Engineer: The target is a DUF5675 domain-containing protein from Alphaproteobacteria, possibly just one domain of it, and the design is a 94-residue minibinder.

Target sequence: MRQARLVRTSTGDHGTMGVLVLRGRDDPLHVIEPPWRDNRRNRSCIPGGTYDVLPHLSPRFGRCLLVAAVDGRSHILFHAGNVGGDVERGLRSHTEGCLLPGLRRGRLDAGKGLQRAVLSSRTALRHLMAWAAGEPFSLEISDANGLLS

Starting binder: MRRLRFRKFFRRIERYLDRLERQVRIVRKIFPSDSGDRVAEELFILIQQILDLIDELEDSDHFDVRKLLRLLRKFRRARRKFRRLLRRRRRRRR

Modelled complex:
């Protein structure tokens, strides 16, 4: 089974940034998620741990990837998007808990002022899905702990 | 005045880290070993952590010097490993 690691490098009101390392591929991707908000539905990134990720066809997003069996959550996807800010603090988010891949990190004004973002998200999702080759894979999510808090 | 000097300093660090990140990506493409991948990966992650810390510091008027010093120690160690890897690759280029 192919293996991927998401290593979260920061979290805050503007989102949770991470590096997505795909075993056997030389270019890591970037990911932004919402901030950690105690796994609250529609507000939080998902808990750290190991998940199966499956090919998925979403009515809203088309071909994408489903992160399976997330405790207390449903429909956690990898899909295209750029920002994951805390909507309760007046920031823009393109997701309620999903993982937004990107080729680069940057800043964008997504309607609520300049925010930390991932860039080239549709291309990054295409690269991730090509690496997965239509097969399930294992995703480990961890923090670069001690350096983030 | 202090804010202006910090801003210029951060821009220099960011440009250096961006250049190093590009070098790390290139070396990963031409140096396909599991040990080389781990060394490059560690350095890449540390680069992103330092860039994230710079973003935090730019959003705040003060910063955690201990966190920065810990990251710099890890970064210097990882960079040394990466440079050793490059030297070994050059010697075996036949």
């Amino acid at each position: 089974m192919r293996q991927a690691r998401l290593v979260r490098t920061s979290t805050g009101d503007h989102g949770t940034m991470g590096v997505l390392v795909l075993r056997g591929r030389d270019d890591p991707l970037h990911v932004i998620e919402p901030p950690w908000r105690d796994n609250r539905r529609n507000r939080s990134c998902i808990p750290g741990g190991t998940y199966d990720v499956l090919p998925h066809l979403s009515p809203r997003f088309g071909r994408c990837l489903l992160v399976a069996a997330v405790d207390g959550r449903s429909h956690i996807l990898f899909h295209a998007g750029n920002v994951g800010g805390d909507v309760e603090r007046g920031l823009r988010s393109h997701t309620e808990g999903c993982l937004l891949p990107g080729l680069r990190r940057g800043r964008l004004d997504a309607g609520k002022g300049l925010q930390r973002a991932v860039l080239s998200s549709r291309t990054a999702l295409r690269h991730l899905m090509a690496w997965a080759a239509g097969e399930p894979f294992s995703l480990e999510i961890s923090d670069a702990n001690g350096l983030l808090s | 005045m202090r804010r202006l000097r910090f801003r210029k300093f951060f821009r220099r660090i960011e440009r250096y880290l961006d250049r190093l990140e590009r070098q790390v990506r290139i070396v990963r493409k031409i140096f396909p070993s599991d040990s080389g991948d781990r060394v490059a990966e560690e350095l890449f992650i540390l680069i992103q952590q330092i860039l994230d810390l710079i973003d935090e510091l730019e959003d705040s008027d003060h910063f955690d010097v201990r966190k920065l010093l810990r990251l710099l120690r890890k970064f210097r160690r990882a960079r040394r490993k990466f440079r050793r890897l490059l030297r070994r690759r050059r010697r075996r280029r036949r």

What is the site like?

Analyst: The target presents strands bearing V7, T9, V19 and V21, an arginine cluster including R105, R107 and R116, and a loop spanning R25 to P28. The binder meets it mainly with its first two helices. All structures and outcomes here are computed, not measured. Each trial alters the best binder so far, called the reference.

Engineer: Assuming the K29→R, D34→P variant were built, would it bind better than the starting design?

Analyst: Probably not; it is predicted to fall far short. Binder K29 originally rests against target D26, while D34 has no stable partner. The variant finds no reliable placement. Proline may disturb helix 2, but this trial cannot separate the substitutions.

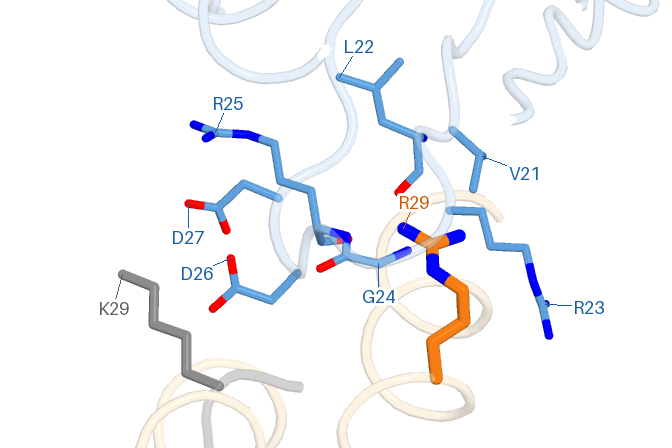
K29→R overlaid on the earlier pose near target R25, D26 and D27, with the old side chain gray, the new orange and target residues blue. In every panel, a dashed line is a polar contact in that particular model; the description keeps to bonds found in a majority of the models.

Engineer: Can R25→I with S35→R out-bind the reference?

Analyst: Yes, by prediction, and both carry forward. In helix 1, I25 gives up arginine's salt bridge and only grazes target D27, which binder K29 now pairs with. Position 35 stays unengaged. Binder L51 and D55 gain contacts with target R105, but neither substitution can take sole credit.

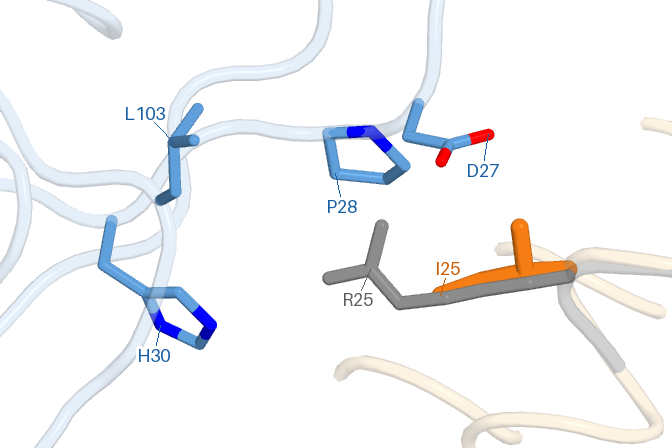
R25→I beside target D27, P28 and H30.

Engineer: Is F44→V with L51→M worse at binding?

Analyst: Yes, far worse in the model. In helix 2, F44 covers target V19 and P28; valine loses that contact and the binder shifts. M51 still meets target R105, as leucine does. Lost hydrophobic coverage is a plausible cause, though not isolated.

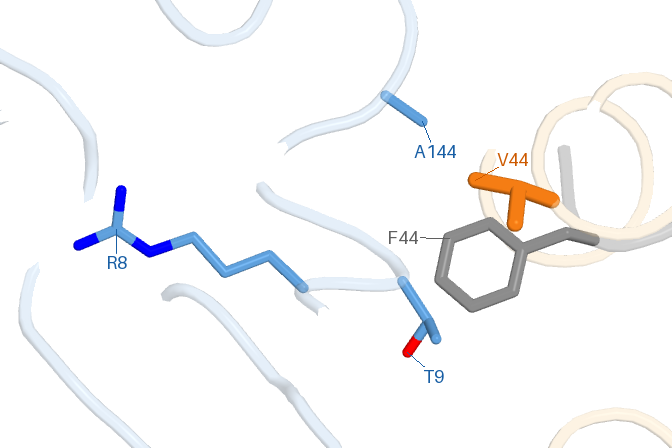
F44→V, with the old binder overlaid on the new pose, near target R8, T9 and A144.

Engineer: Would L51→A with D52→E beat the reference?

Analyst: Probably not; it is expected to be much weaker. Binder L51 lies against target R105, while D52 forms a salt bridge with that arginine and hydrogen-bonds to target T9 and S10. The variant has no dependable pose. Shortening one side chain or lengthening the other could spoil this fit.

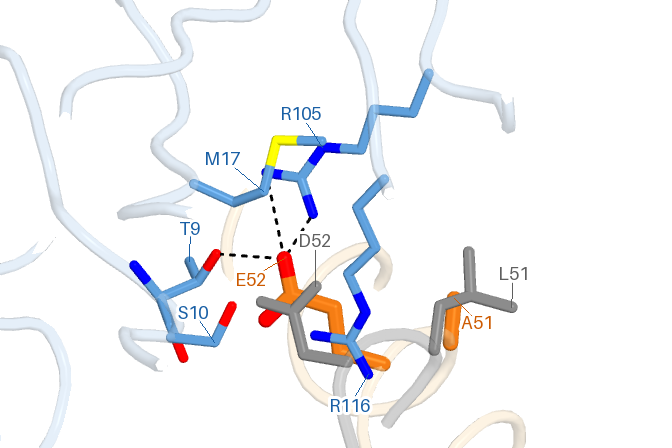
L51→A and D52→E near target T9, S10 and R105.

Engineer: Can D37→R out-bind the reference?

Analyst: No, it ties in the prediction. This helix 2 aspartate has no lasting contact, and arginine only brushes target D26, apparently too little to matter.

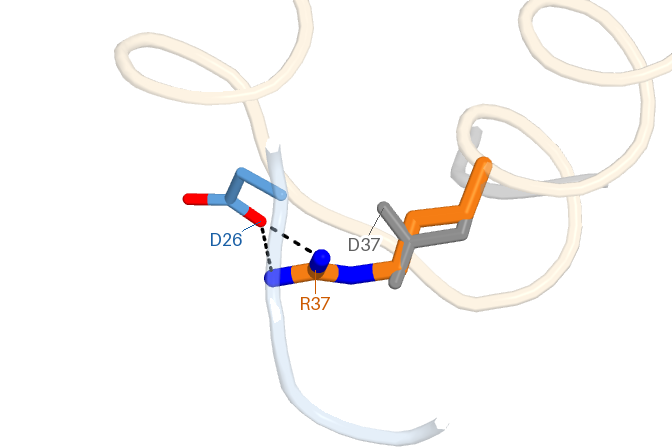
D37→R near target D26.

Engineer: Is D55→W a worse binder?

Analyst: No, it is predicted to be better and becomes the reference. Aspartate forms salt bridges with target R105 and R107. Tryptophan instead spreads from helix 2 across target H14, R107, Q115 and R116. Aromatic rings can lie favorably against arginines, which may outweigh the lost charge pairing.

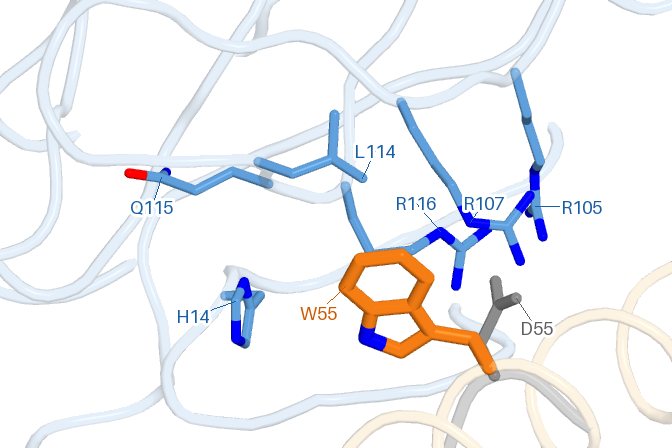
D55→W among target H14, R107, Q115 and R116.

Engineer: Assuming D37→S, Q48→S and W55→D were combined, would that beat the reference?

Analyst: Probably not; they'd be even. The binder shifts. Position 37 loses a salt bridge that the reference makes with target R25. S48 trades glutamine's contacts with target V19 and H30 for hydrogen bonds to target T9 and R105, and D55 replaces ring packing with salt bridges. Gains and losses may cancel.

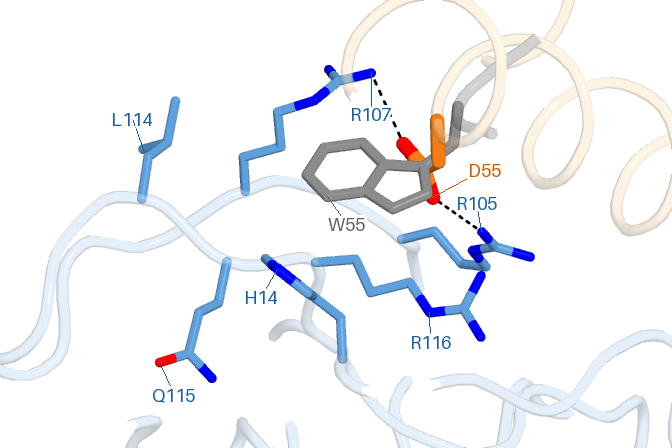
W55→D near target R105, R107 and R116.

Engineer: Can E41→I out-bind the reference?

Analyst: Yes, the model says it can, so it is kept. This helix 2 position loses its salt bridge to target R5 but still touches target V21, probably a better neighbor for isoleucine than for an acid. Binder I45 also reaches target V19, and binder Q48 hydrogen-bonds to target R105.

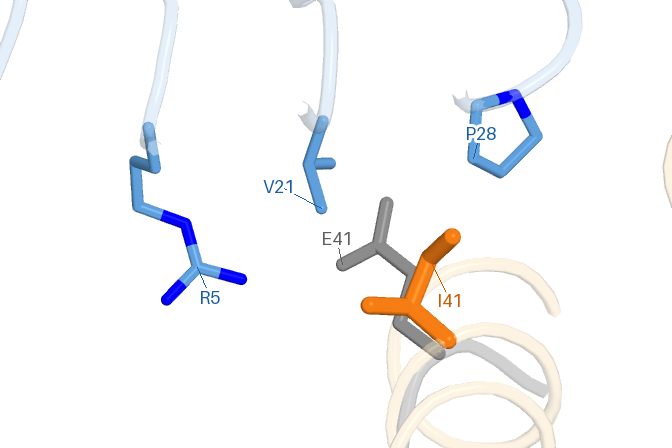
E41→I beside target R5, V21 and P28.

Engineer: Is K29→R alone worse?

Analyst: No, it is computed to be equivalent and is not kept. Either base forms a salt bridge with target D27. That casts suspicion on the proline in the first trial, although the background differs.

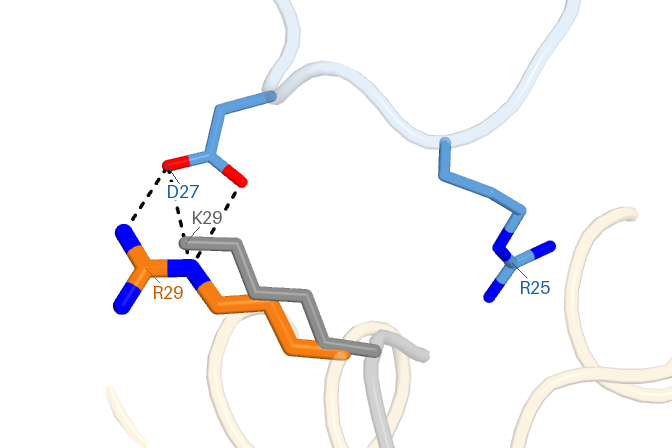
K29→R near target R25 and D27.

Engineer: Would E21→W with L51→F beat the reference?

Analyst: Probably not; they are modelled as level. In helix 1, E21 just skims target H30, whereas tryptophan covers target V19, P28 and H30. F51 keeps leucine's contact with target R105. However, binder K29 loses its salt bridge and F44 leaves target V19, perhaps offsetting the new packing.

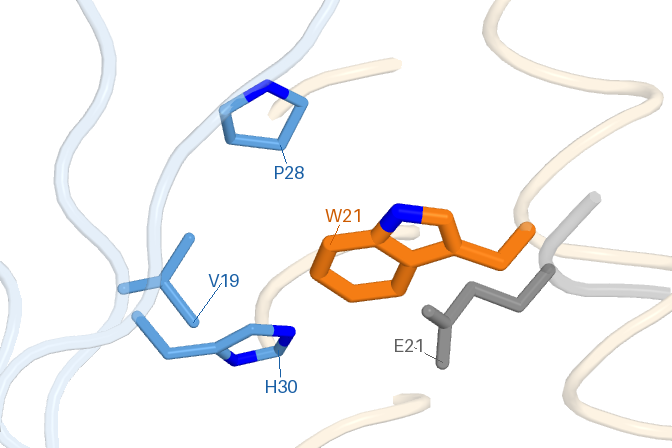
E21→W beside target V19, P28 and H30.

Engineer: Can L51→S out-bind the reference?

Analyst: No, it falls far short in the prediction. Serine loses leucine's hold on target R105, the binder moves, and its polar contacts with target G24, D26 and D27 break. Position 51 seems to need nonpolar bulk against the arginine.

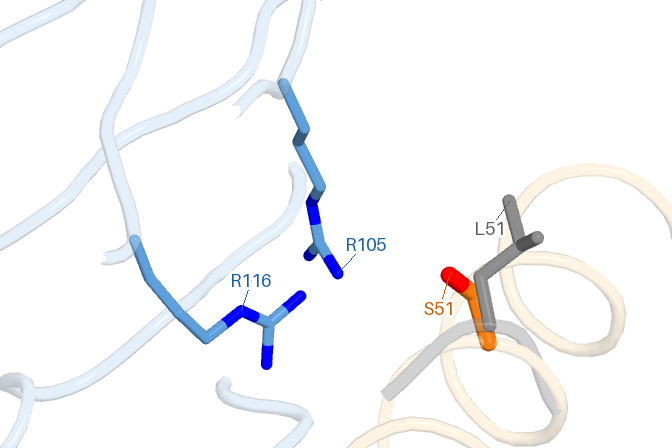
L51→S near target R105 and R116.

Engineer: Is the combination E21→W, Q48→S and D59→E worse?

Analyst: No, it is expected to bind better, and all three carry forward. W21 covers target V19, P28, L29 and H30, partly replacing binder F44. S48 leaves target V19 and H30 and hydrogen-bonds to target T9 as well as R105. E59 swaps salt bridges with target R107 and R116 for a hydrogen bond to target H14. The smaller serine may make room for tryptophan, but no substitution is isolated.

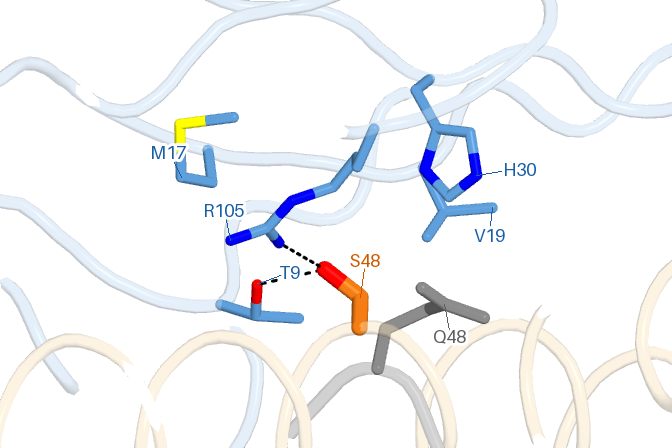
Q48→S among target T9, V19, H30 and R105.

Engineer: Assuming L51→F were made alone, would it beat this reference?

Analyst: Probably not; they'd be even. Both side chains lean on target R105, so leucine apparently supplies enough bulk.

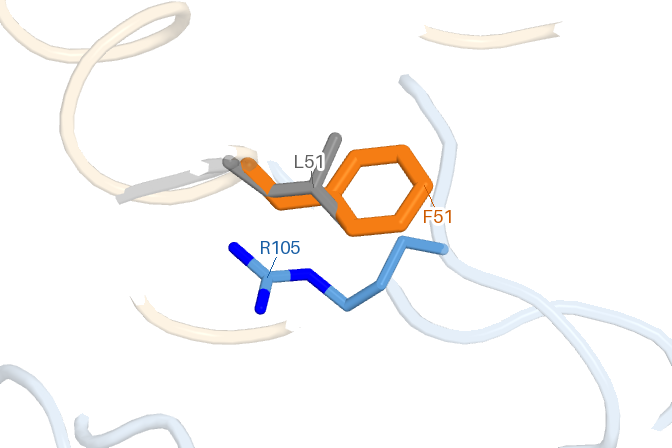
L51→F against target R105.

Engineer: Can D52→L out-bind the reference?

Analyst: No, its predicted binding is much poorer. Leucine still touches target S10 and M17, but loses the hydrogen bond to target T9 and salt bridges with target R105 and R116. This spot appears to need polar chemistry.

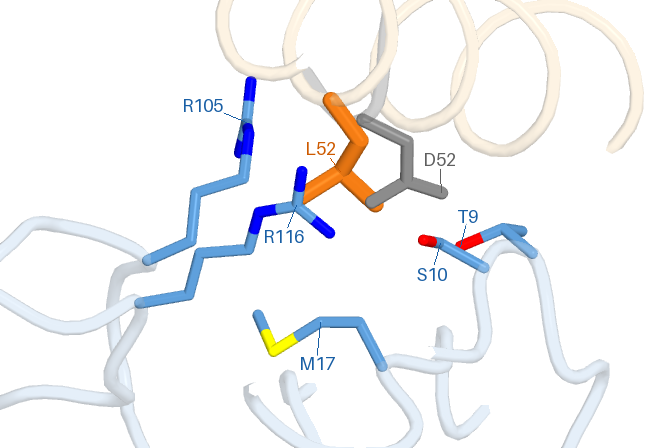
D52→L among target T9, S10, M17, R105 and R116.

Engineer: Is R22→D worse?

Analyst: No, it is equivalent by prediction, so arginine stays. In helix 1, a like-charge approach to target R104 becomes a salt bridge, while binder D52 loses touch with target M17. The contacts don't clearly explain the tie.

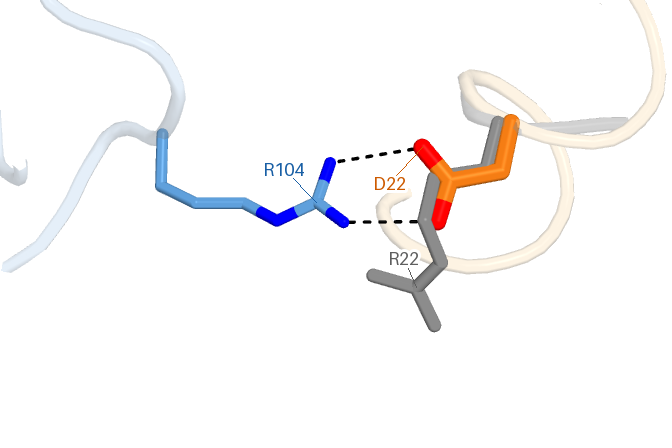
R22→D beside target R104.

Engineer: Would W55→D by itself beat the reference?

Analyst: Probably not; the model has them even, and tryptophan stays. Ring packing gives way to salt bridges with target R105, R107 and R116, and binder E59 loses its hydrogen bond to target H14. Tryptophan's earlier advantage seems to depend on the surrounding design.

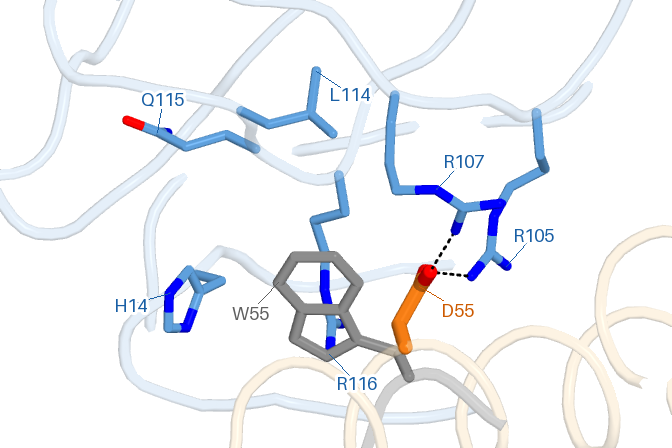
W55→D among target H14, R105, R107 and R116.

Engineer: Can R28→A out-bind the reference?

Analyst: No, a tie is predicted. This helix 1 arginine hydrogen-bonds to the backbone of target D26 but sits against the like-charged target R25. Alanine scarcely reaches that residue, perhaps shedding attraction and repulsion together.

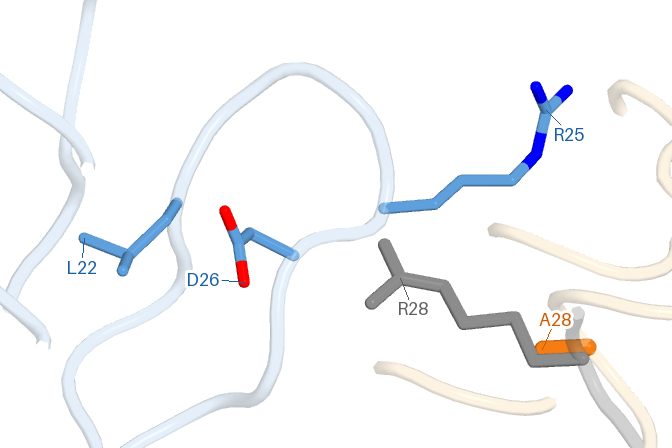
R28→A near target R25 and D26.

Engineer: Which design is best overall?

Analyst: The one carrying E21→W, R25→I, S35→R, E41→I, Q48→S, D55→W and D59→E. It has a confidently modelled interface and is predicted to bind far better than the start.

Final binder: MRRLRFRKFFRRIERYLDRLWRQVIIVRKIFPSDRGDRVAIELFILISQILDLIWELEESDHFDVRKLLRLLRKFRRARRKFRRLLRRRRRRRR

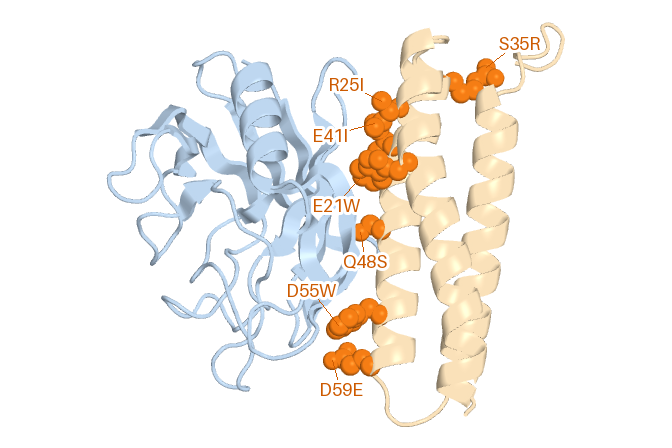
The final complex, with the target pale blue, the binder pale orange and side chains differing from the start as orange spheres.

Engineer: What does this target want from a binder?

Analyst: The predictions favor aspartate at binder position 52, linking target T9, R105 and R116, beside leucine or phenylalanine at 51 against target R105. They also favor hydrophobic cover over target V19, V21 and P28. Binder I41 has direct support there, while the evidence for W21, I25 and F44 comes from combinations, as it does for the hydrogen-bonding S48 and E59.

At binder position 55, tryptophan or aspartate suits the target's arginines, with tryptophan ahead in one background. Positions 22, 28, 29 and 37 tolerate the alternatives tried, and an extra salt bridge need not help. Avoid a small polar residue at 51 or a hydrophobic one at 52, and be wary of shrinking F44 or putting proline in helix 2.